# Substitutions in a minibinder against a PPOX class F420-dependent oxidoreductase

The target is a PPOX class F420-dependent oxidoreductase from the Terrabacteria group.

Target sequence: MREATGTGRQATGTGAALSEEDVRLLTGRNVAHLATLTPDGSPHVSPVWVDVREGRILVNTAAGRVKERNVRRDPRVALSVHDRERPNVALVVRGRVARLTEEGGLAHIDRLSRRYDGVPWTPVPGQRRVIIEIVPERVSRRA

Starting binder sequence: MFSEEVERKIEEAVRLVERGDYEGAERIVEYLVEVLGVPFTGYLMDVIERLESVADRKGRNPSRFKELKFALLERLER

Predicted starting complex, target first:
Amino acid sequence: MREATGTGRQATGTGAALSEEDVRLLTGRNVAHLATLTPDGSPHVSPVWVDVREGRILVNTAAGRVKERNVRRDPRVALSVHDRERPNVALVVRGRVARLTEEGGLAHIDRLSRRYDGVPWTPVPGQRRVIIEIVPERVSRRA
Amino acid sequence: MFSEEVERKIEEAVRLVERGDYEGAERIVEYLVEVLGVPFTGYLMDVIERLESVADRKGRNPSRFKELKFALLERLER
């Protein structure tokens, strides 16, 4: 049963489904790292909190942040996450931002804060929270 | 719960970055890390990203807070 030795098929085509184990990695307390593209095409990488909703990976940021501006211009992204207790268990996703919305942004960061840090999010007056919705296109796993 | 002092310190850090005083901004964030403690690690990471966004808008290297980010990431992973 432990056969997936990495010479496998790659997720391709019309997007990639997240497995139950992928969802587990993305809905716990593992910090992910999101890569976005700067205006000159250089990569930008930043740590993010994540969750999953209806097969999409959700990231929360504030309007005007580097990652938010990058994905408004170029929706191509990559994300990695590893299991914080078993770091050789990891997930790498290539994907595309399908939606940016402020709708529910404050509630979303509050849920993430409670899950990751155990405390509610303290709203910042005037700050707009933005949800980045990522559709996975290629999913790679390590054990 | 967050005092007006914490909010004032964050705004001061923003102003320091706007003026190019990254050492001053870093000292403020270091102070906040000590005062707020582990349950606010993600909030503090967001504060750092706010400062980096300001530096980026000024055409400067947004990675100036790498040591603080590394320290906070260690807390998140432990």

All structures and outcomes here come from computing and comparing models of the complex, not from measurement.

## 1. Glu49Trp and Arg78Gln

Glu49, in binder helix 3, forms salt bridges with target Arg65 and Lys67, while the binder's terminal Arg78 grazes target Arg84. With tryptophan and glutamine in their places, the candidate is predicted to bind far more weakly and is dropped. No reliable binding pose emerges. A likely cause is that a bulky, neutral indole cannot pair with the target's positive charges.

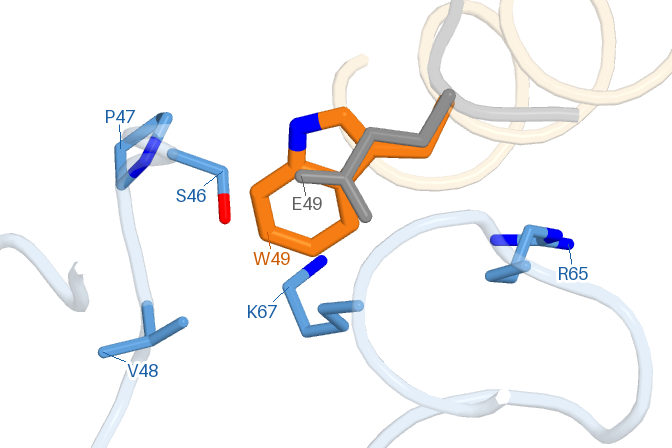
Glu49Trp is overlaid on the starting pose near target Arg65 and Lys67, with the old side chain gray, the new one orange and target residues blue. Only one of the repeated predictions is pictured each time, with dashes for its possible hydrogen bonds; a bond that most other predictions lack is treated as absent in the text.

## 2. Pro39Tyr and Asp46Tyr

Binder loop residue Pro39 brushes target Asp117 and Val119. Asp46, in helix 3, forms salt bridges with target Arg65 and Arg129, hydrogen-bonds to Arg65 through its backbone and rests against target Trp121. Predicted affinity is much lower with the two tyrosines, so the starting design stays. The candidate cannot be placed with confidence. Losing the well-connected carboxylate probably matters more than changing the peripheral proline.

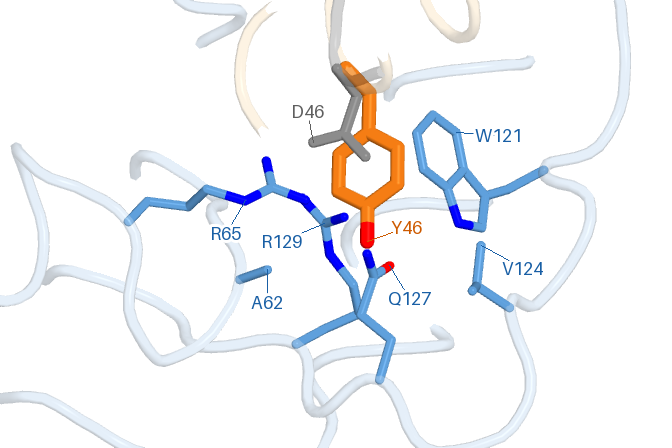
Asp46Tyr is overlaid on the starting pose among target Arg65, Trp121 and Arg129.

## 3. Glu49Ala and Glu77Gln

Alanine truncates binder Glu49, the partner of target Arg65 and Lys67. Glutamine neutralizes Glu77, which makes marginal contact from helix 4 with target His33, His82 and Arg84. The pair is predicted to impair binding severely and is not kept. Again the pose is uncertain. Since candidates with large and small neutral residues at position 49 both suffer, the missing charge is a more plausible cause than bulk alone.

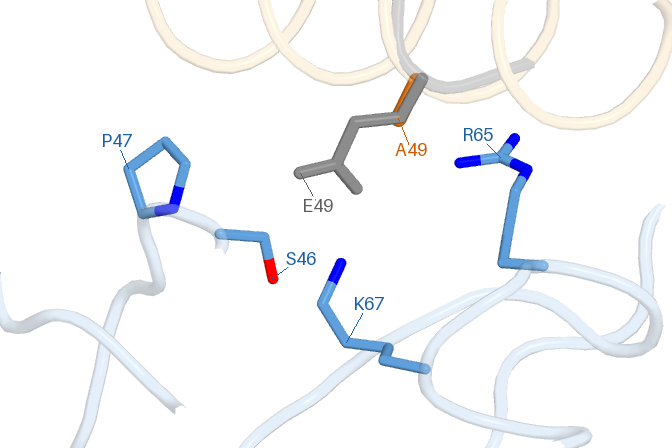
Glu49Ala is superimposed on the starting pose beside target Pro47, Arg65 and Lys67.

## 4. Tyr43Phe and Ser53Ala

Each substitution removes a hydroxyl from binder helix 3. Tyr43 lies against target Trp121 and Val124, and Ser53 touches target Arg65 and hydrogen-bonds to the backbone of target Gly64. This candidate is predicted to bind much more weakly and is set aside. It has no dependable pose to inspect. Alanine cannot make the serine's side-chain hydrogen bond, but either substitution could be responsible.

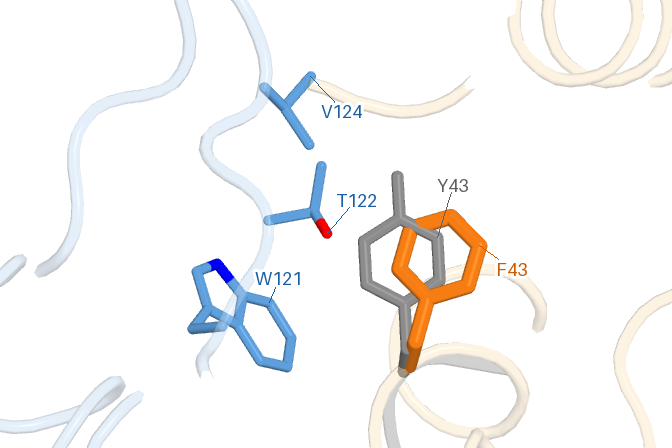
Tyr43Phe is laid onto the starting pose near target Trp121, Thr122 and Val124.

## 5. Tyr43Phe and Glu49Asp

Binder Tyr43, next to target Trp121 and Val124, again becomes phenylalanine. Glu49 keeps the charge that pairs with target Arg65 and Lys67 but is shortened by one methylene. Predicted affinity is far lower, leaving the starting design as the best so far. The binder's placement is unresolved. Tyr43Phe is common to this candidate and the previous one, which casts suspicion on it, although the starting contacts show no role for the hydroxyl.

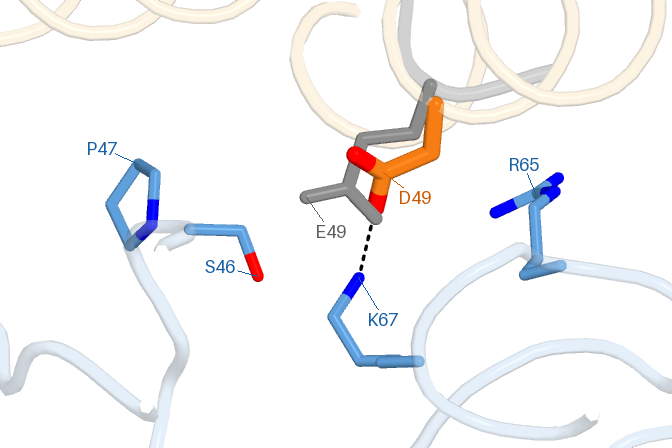
Glu49Asp is shown with target Ser46, Pro47, Arg65 and Lys67.

## 6. Pro39Leu and Gly42Tyr

Binder Pro39 sits at the fringe of target Asp117 and Val119, and Gly42, early in helix 3, hydrogen-bonds to that aspartate through its backbone. Enlarging both is predicted to impair binding greatly, and neither substitution is retained. No convincing complex forms in the model. Glycine probably lets the helix approach the target more closely than a tyrosine ring would allow.

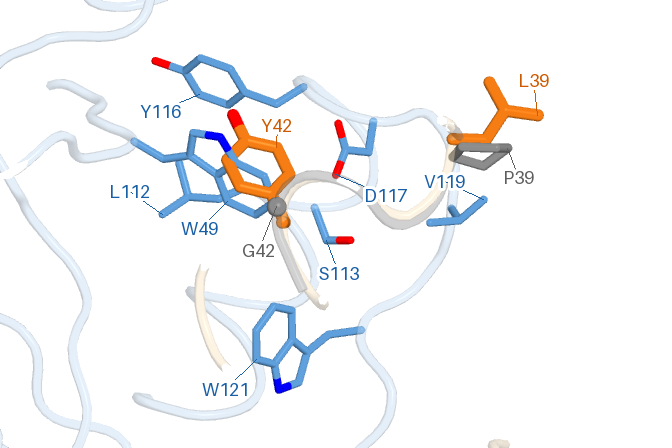
Gly42Tyr and Pro39Leu are overlaid on the starting pose near target Trp49, Asp117 and Val119.

## 7. Asp46Glu and Ser53Leu

Glutamate lengthens binder Asp46, which bridges target Arg65 and Arg129. Leucine replaces Ser53, whose hydroxyl bonds to the backbone of target Gly64. The candidate is discarded because its predicted affinity is much lower. Without a trustworthy pose, the cause stays open: the longer acid may fit poorly between the arginines, or leucine may crowd a site suited to a small polar group.

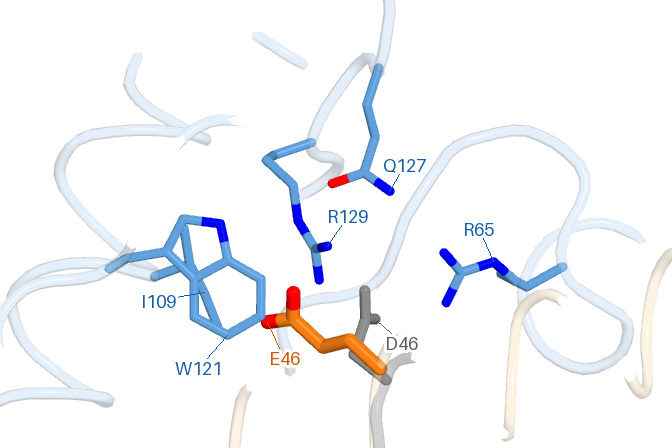
Asp46Glu is superimposed on the starting pose among target Arg65, Trp121 and Arg129.

## 8. Leu73Val and Leu76Phe

In binder helix 4, Leu73 rests on target Pro47 and Leu76 on target Val31. Shrinking the first and making the second aromatic gives a candidate predicted to bind far more weakly, so the starting design stands. The model settles on no clear pose. Both new residues are hydrophobic, which suggests a problem of shape, perhaps the rigid phenyl ring.

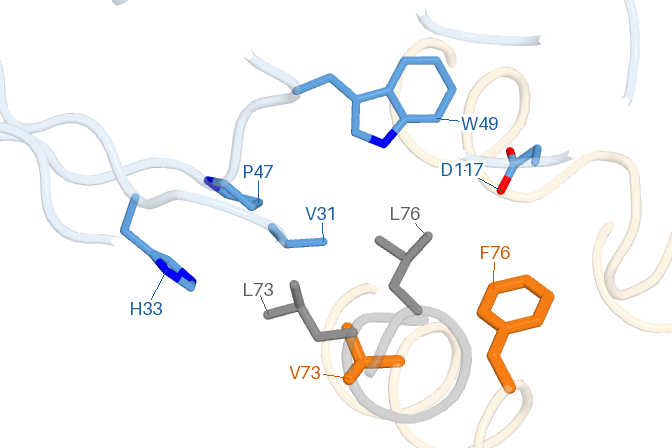
Leu73Val and Leu76Phe are laid onto the starting pose by target Val31, His33 and Pro47.

## 9. Phe2Val and Glu77Gln

Phe2, in the binder's N-terminal loop, leans on target Thr122, and Glu77 skims target His33, His82 and Arg84. With valine and glutamine, the candidate is predicted to bind more tightly and becomes the best design so far.

Val2 still contacts Thr122, Gln77 lightly touches target Val31, and binder Glu49 loses its salt bridge to target Arg65. These contacts do not explain the gain. Because Glu77Gln is tolerated here, Glu49Ala is the likelier culprit in candidate 3.

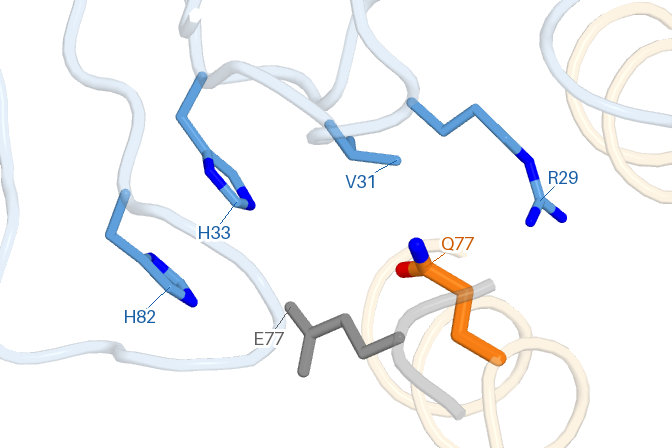
Glu77Gln is shown near target Arg29, Val31, His33 and His82.

## 10. Val38Ala and Glu49Asp

Binder loop residue Val38 only just reaches target Asp117, and Glu49 now pairs with target Lys67 alone. Shortening both is predicted to improve binding, and both substitutions are carried forward.

Ala38 remains marginal, whereas Asp49 lies against target Arg65 and forms salt bridges with it and Lys67. The shorter acid may position its charge better between them, though Val38Ala could also contribute. The contrast with candidate 5 points further toward Tyr43Phe as the liability there, but the backgrounds differ.

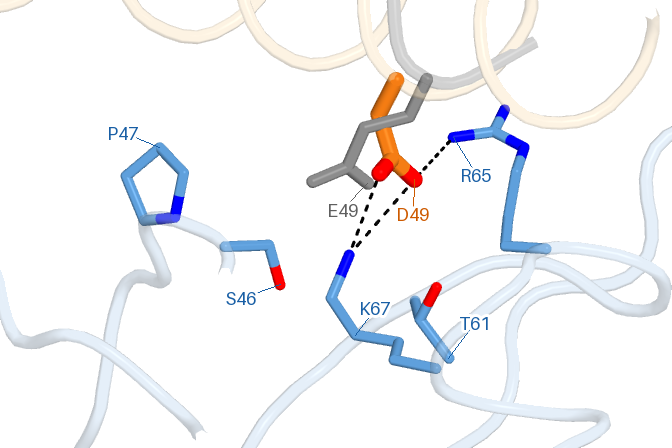
Glu49Asp appears among target Pro47, Thr61, Arg65 and Lys67.

## 11. Met45Glu and Asp49Gln

These substitutions move a negative charge one turn along binder helix 3. Met45 covers target Pro47, and Asp49 pairs with target Arg65 and Lys67. Predicted affinity is far lower than for the best design so far, which is retained. No credible pose is found. Glutamine cannot form salt bridges, and glutamate is probably a poor match for the nonpolar proline ring.

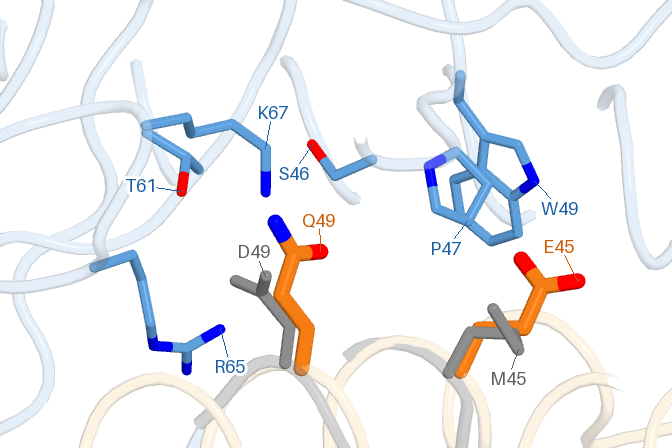
Asp49Gln and Met45Glu are overlaid on the earlier pose near target Pro47, Arg65 and Lys67.

## 12. Phe40Tyr and Gly42Pro

Binder loop residue Phe40 has glancing contact with target Asp117 and Thr122, and the Gly42 backbone bonds to that aspartate. The candidate is predicted to bind much more weakly and is dropped. Its position on the target is uncertain. Proline lacks a backbone amide hydrogen and, like the tyrosine in candidate 6, adds bulk where there may be no room.

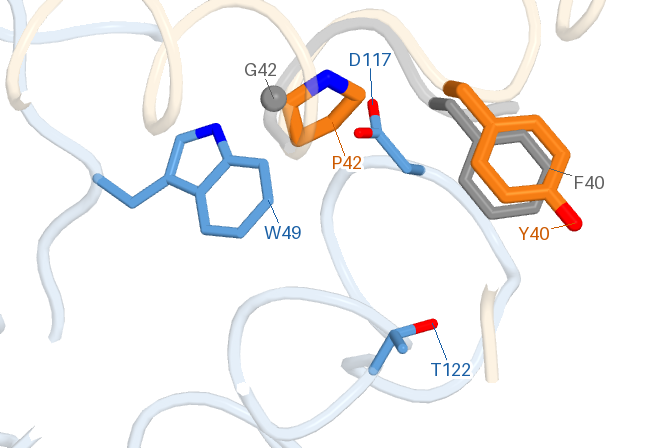
Gly42Pro and Phe40Tyr are superimposed on the earlier pose beside target Trp49, Asp117 and Thr122.

## 13. Ser53Ala and Glu67Arg

In the best design so far, Ser53 touches target Arg65 and hydrogen-bonds to the backbone of target Val66. Glu67, in binder helix 4, has no persistent partner on the target. Predicted affinity is lower, so neither substitution is kept.

Ala53 still touches Arg65 but loses the hydrogen bond, while binder Leu73 gains contact with target Val31. The missing hydroxyl is a plausible cause, although the charge reversal could act at a distance on this arginine-rich site.

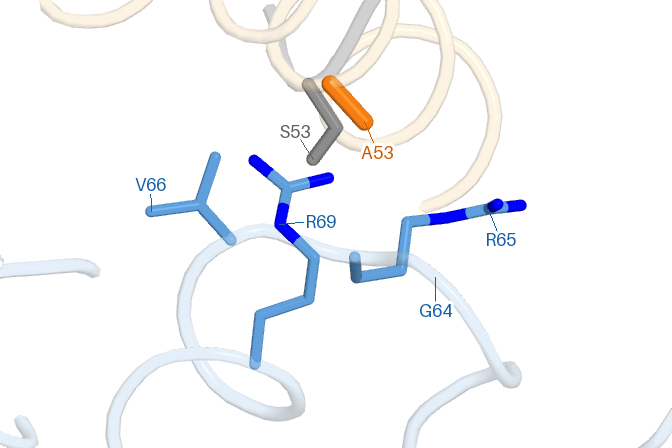
Ser53Ala is shown beside target Gly64, Arg65, Val66 and Arg69.

## 14. Glu7Gln and Arg50Tyr

Glu7, in binder helix 1, grazes target Thr122 and Pro123, and Arg50, in helix 3, lies against target Arg65. Predicted affinity is essentially unchanged, and the substitutions are not adopted. Gln7 makes no lasting contact, while Tyr50 takes over the packing against Arg65. Position 50 seems to supply a surface that either side chain can provide.

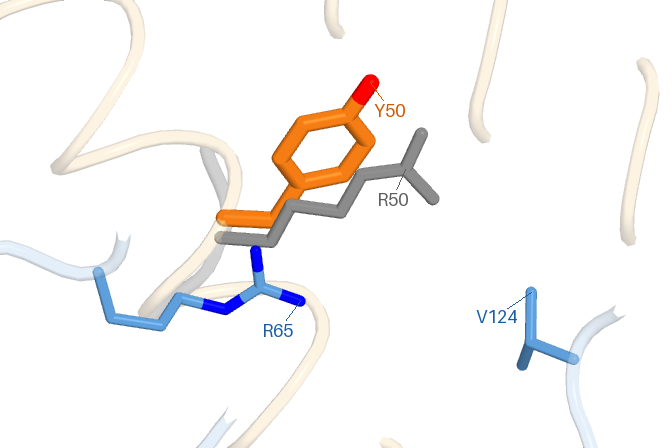
Arg50Tyr is shown with target Arg65 and Val124.

## 15. Phe40Met and Asp49Tyr

Methionine replaces binder Phe40, at the edge of target Asp117 and Thr122. Tyrosine replaces Asp49, the counter-charge to target Arg65 and Lys67. Together they are predicted to impair binding severely, and the best design so far stays.

Met40 remains peripheral. Tyr49 lies against target Ser46 and Arg65 and hydrogen-bonds to the backbone of target Pro47, but the salt bridges are gone. Binder Arg50 also loses contact with Arg65, and binder Arg57 is no longer near the like charge of target Arg69. The new contacts apparently cannot make up for the lost acid.

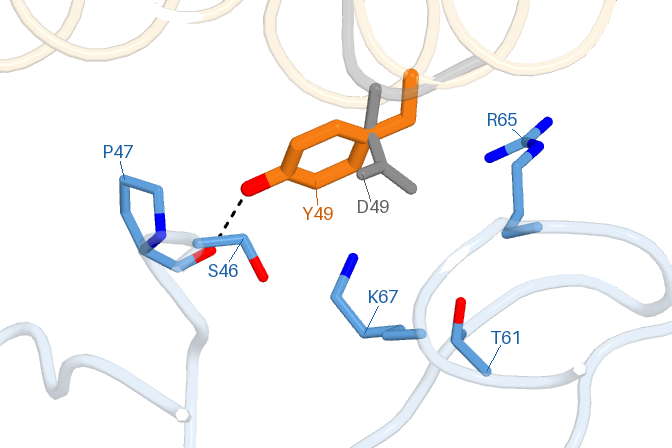
Asp49Tyr appears among target Ser46, Pro47, Arg65 and Lys67.

## 16. Lys69Ala and Leu73Val

Lys69 and Leu73, a turn apart in binder helix 4, both rest on target Pro47. With smaller side chains at both positions, the candidate is predicted to bind more tightly and is kept.

Both new residues retain the Pro47 contact, Val73 also reaches target Val31, and binder Phe70 gains contact with target Val45. Trimming may let the helix settle onto this nonpolar patch, and removing a positive charge may help too. Valine's acceptance here suggests that Leu76Phe is the problem in candidate 8, unless Val73 depends on the other changes.

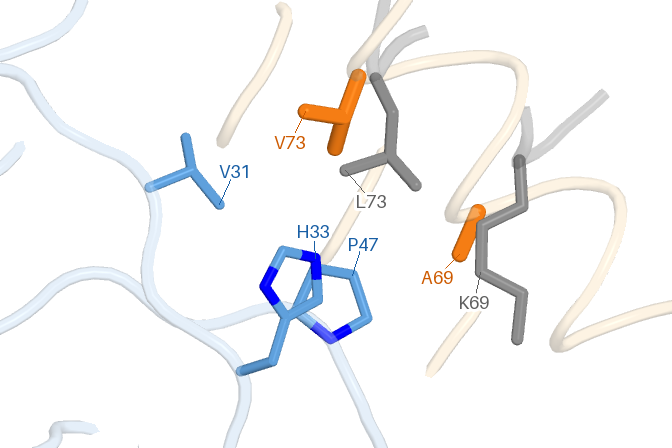
Leu73Val and Lys69Ala are shown with target Val31, His33 and Pro47.

## The best design overall

Candidate 16 is the best overall, with a predicted affinity far higher than the starting design's. It carries Phe2Val, Val38Ala, Glu49Asp, Lys69Ala, Leu73Val and Glu77Gln, and its interface is modelled with confidence.

Final binder sequence: MVSEEVERKIEEAVRLVERGDYEGAERIVEYLVEVLGAPFTGYLMDVIDRLESVADRKGRNPSRFKELAFALVERLQR

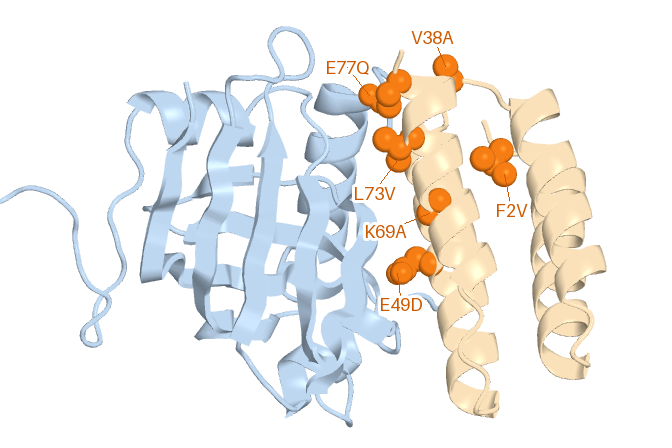
The final complex is shown with the target pale blue, the binder pale orange and side chains that differ from the start as orange spheres.

## What this target wants from a binder

Because substitutions come in pairs, preferences at single positions are inferences. The predictions chiefly favor acidic side chains on binder helix 3 facing the target's basic patch. Asp46 pairs with target Arg65 and Arg129, Asp49 with target Arg65 and Lys67, and the unvaried Asp56 with target Arg69.

Around these charges, the predictions favor glycine at binder position 42 beside target Asp117, tyrosine at 43 against target Trp121, nonpolar methionine at 45 over target Pro47 and Val48, and small, polar serine at 53. Position 50 appears to accept arginine or tyrosine. On helix 4, they favor compact Ala69 and Val73 alongside aromatic Phe70, together covering target Val31, Val45 and Pro47.

The changes to avoid are those that accompany lower predicted affinity: neutral residues at binder position 49, replacing Asp46, adding bulk at 42 or 76, placing an acid at 45, and removing the hydroxyl at 43 or 53.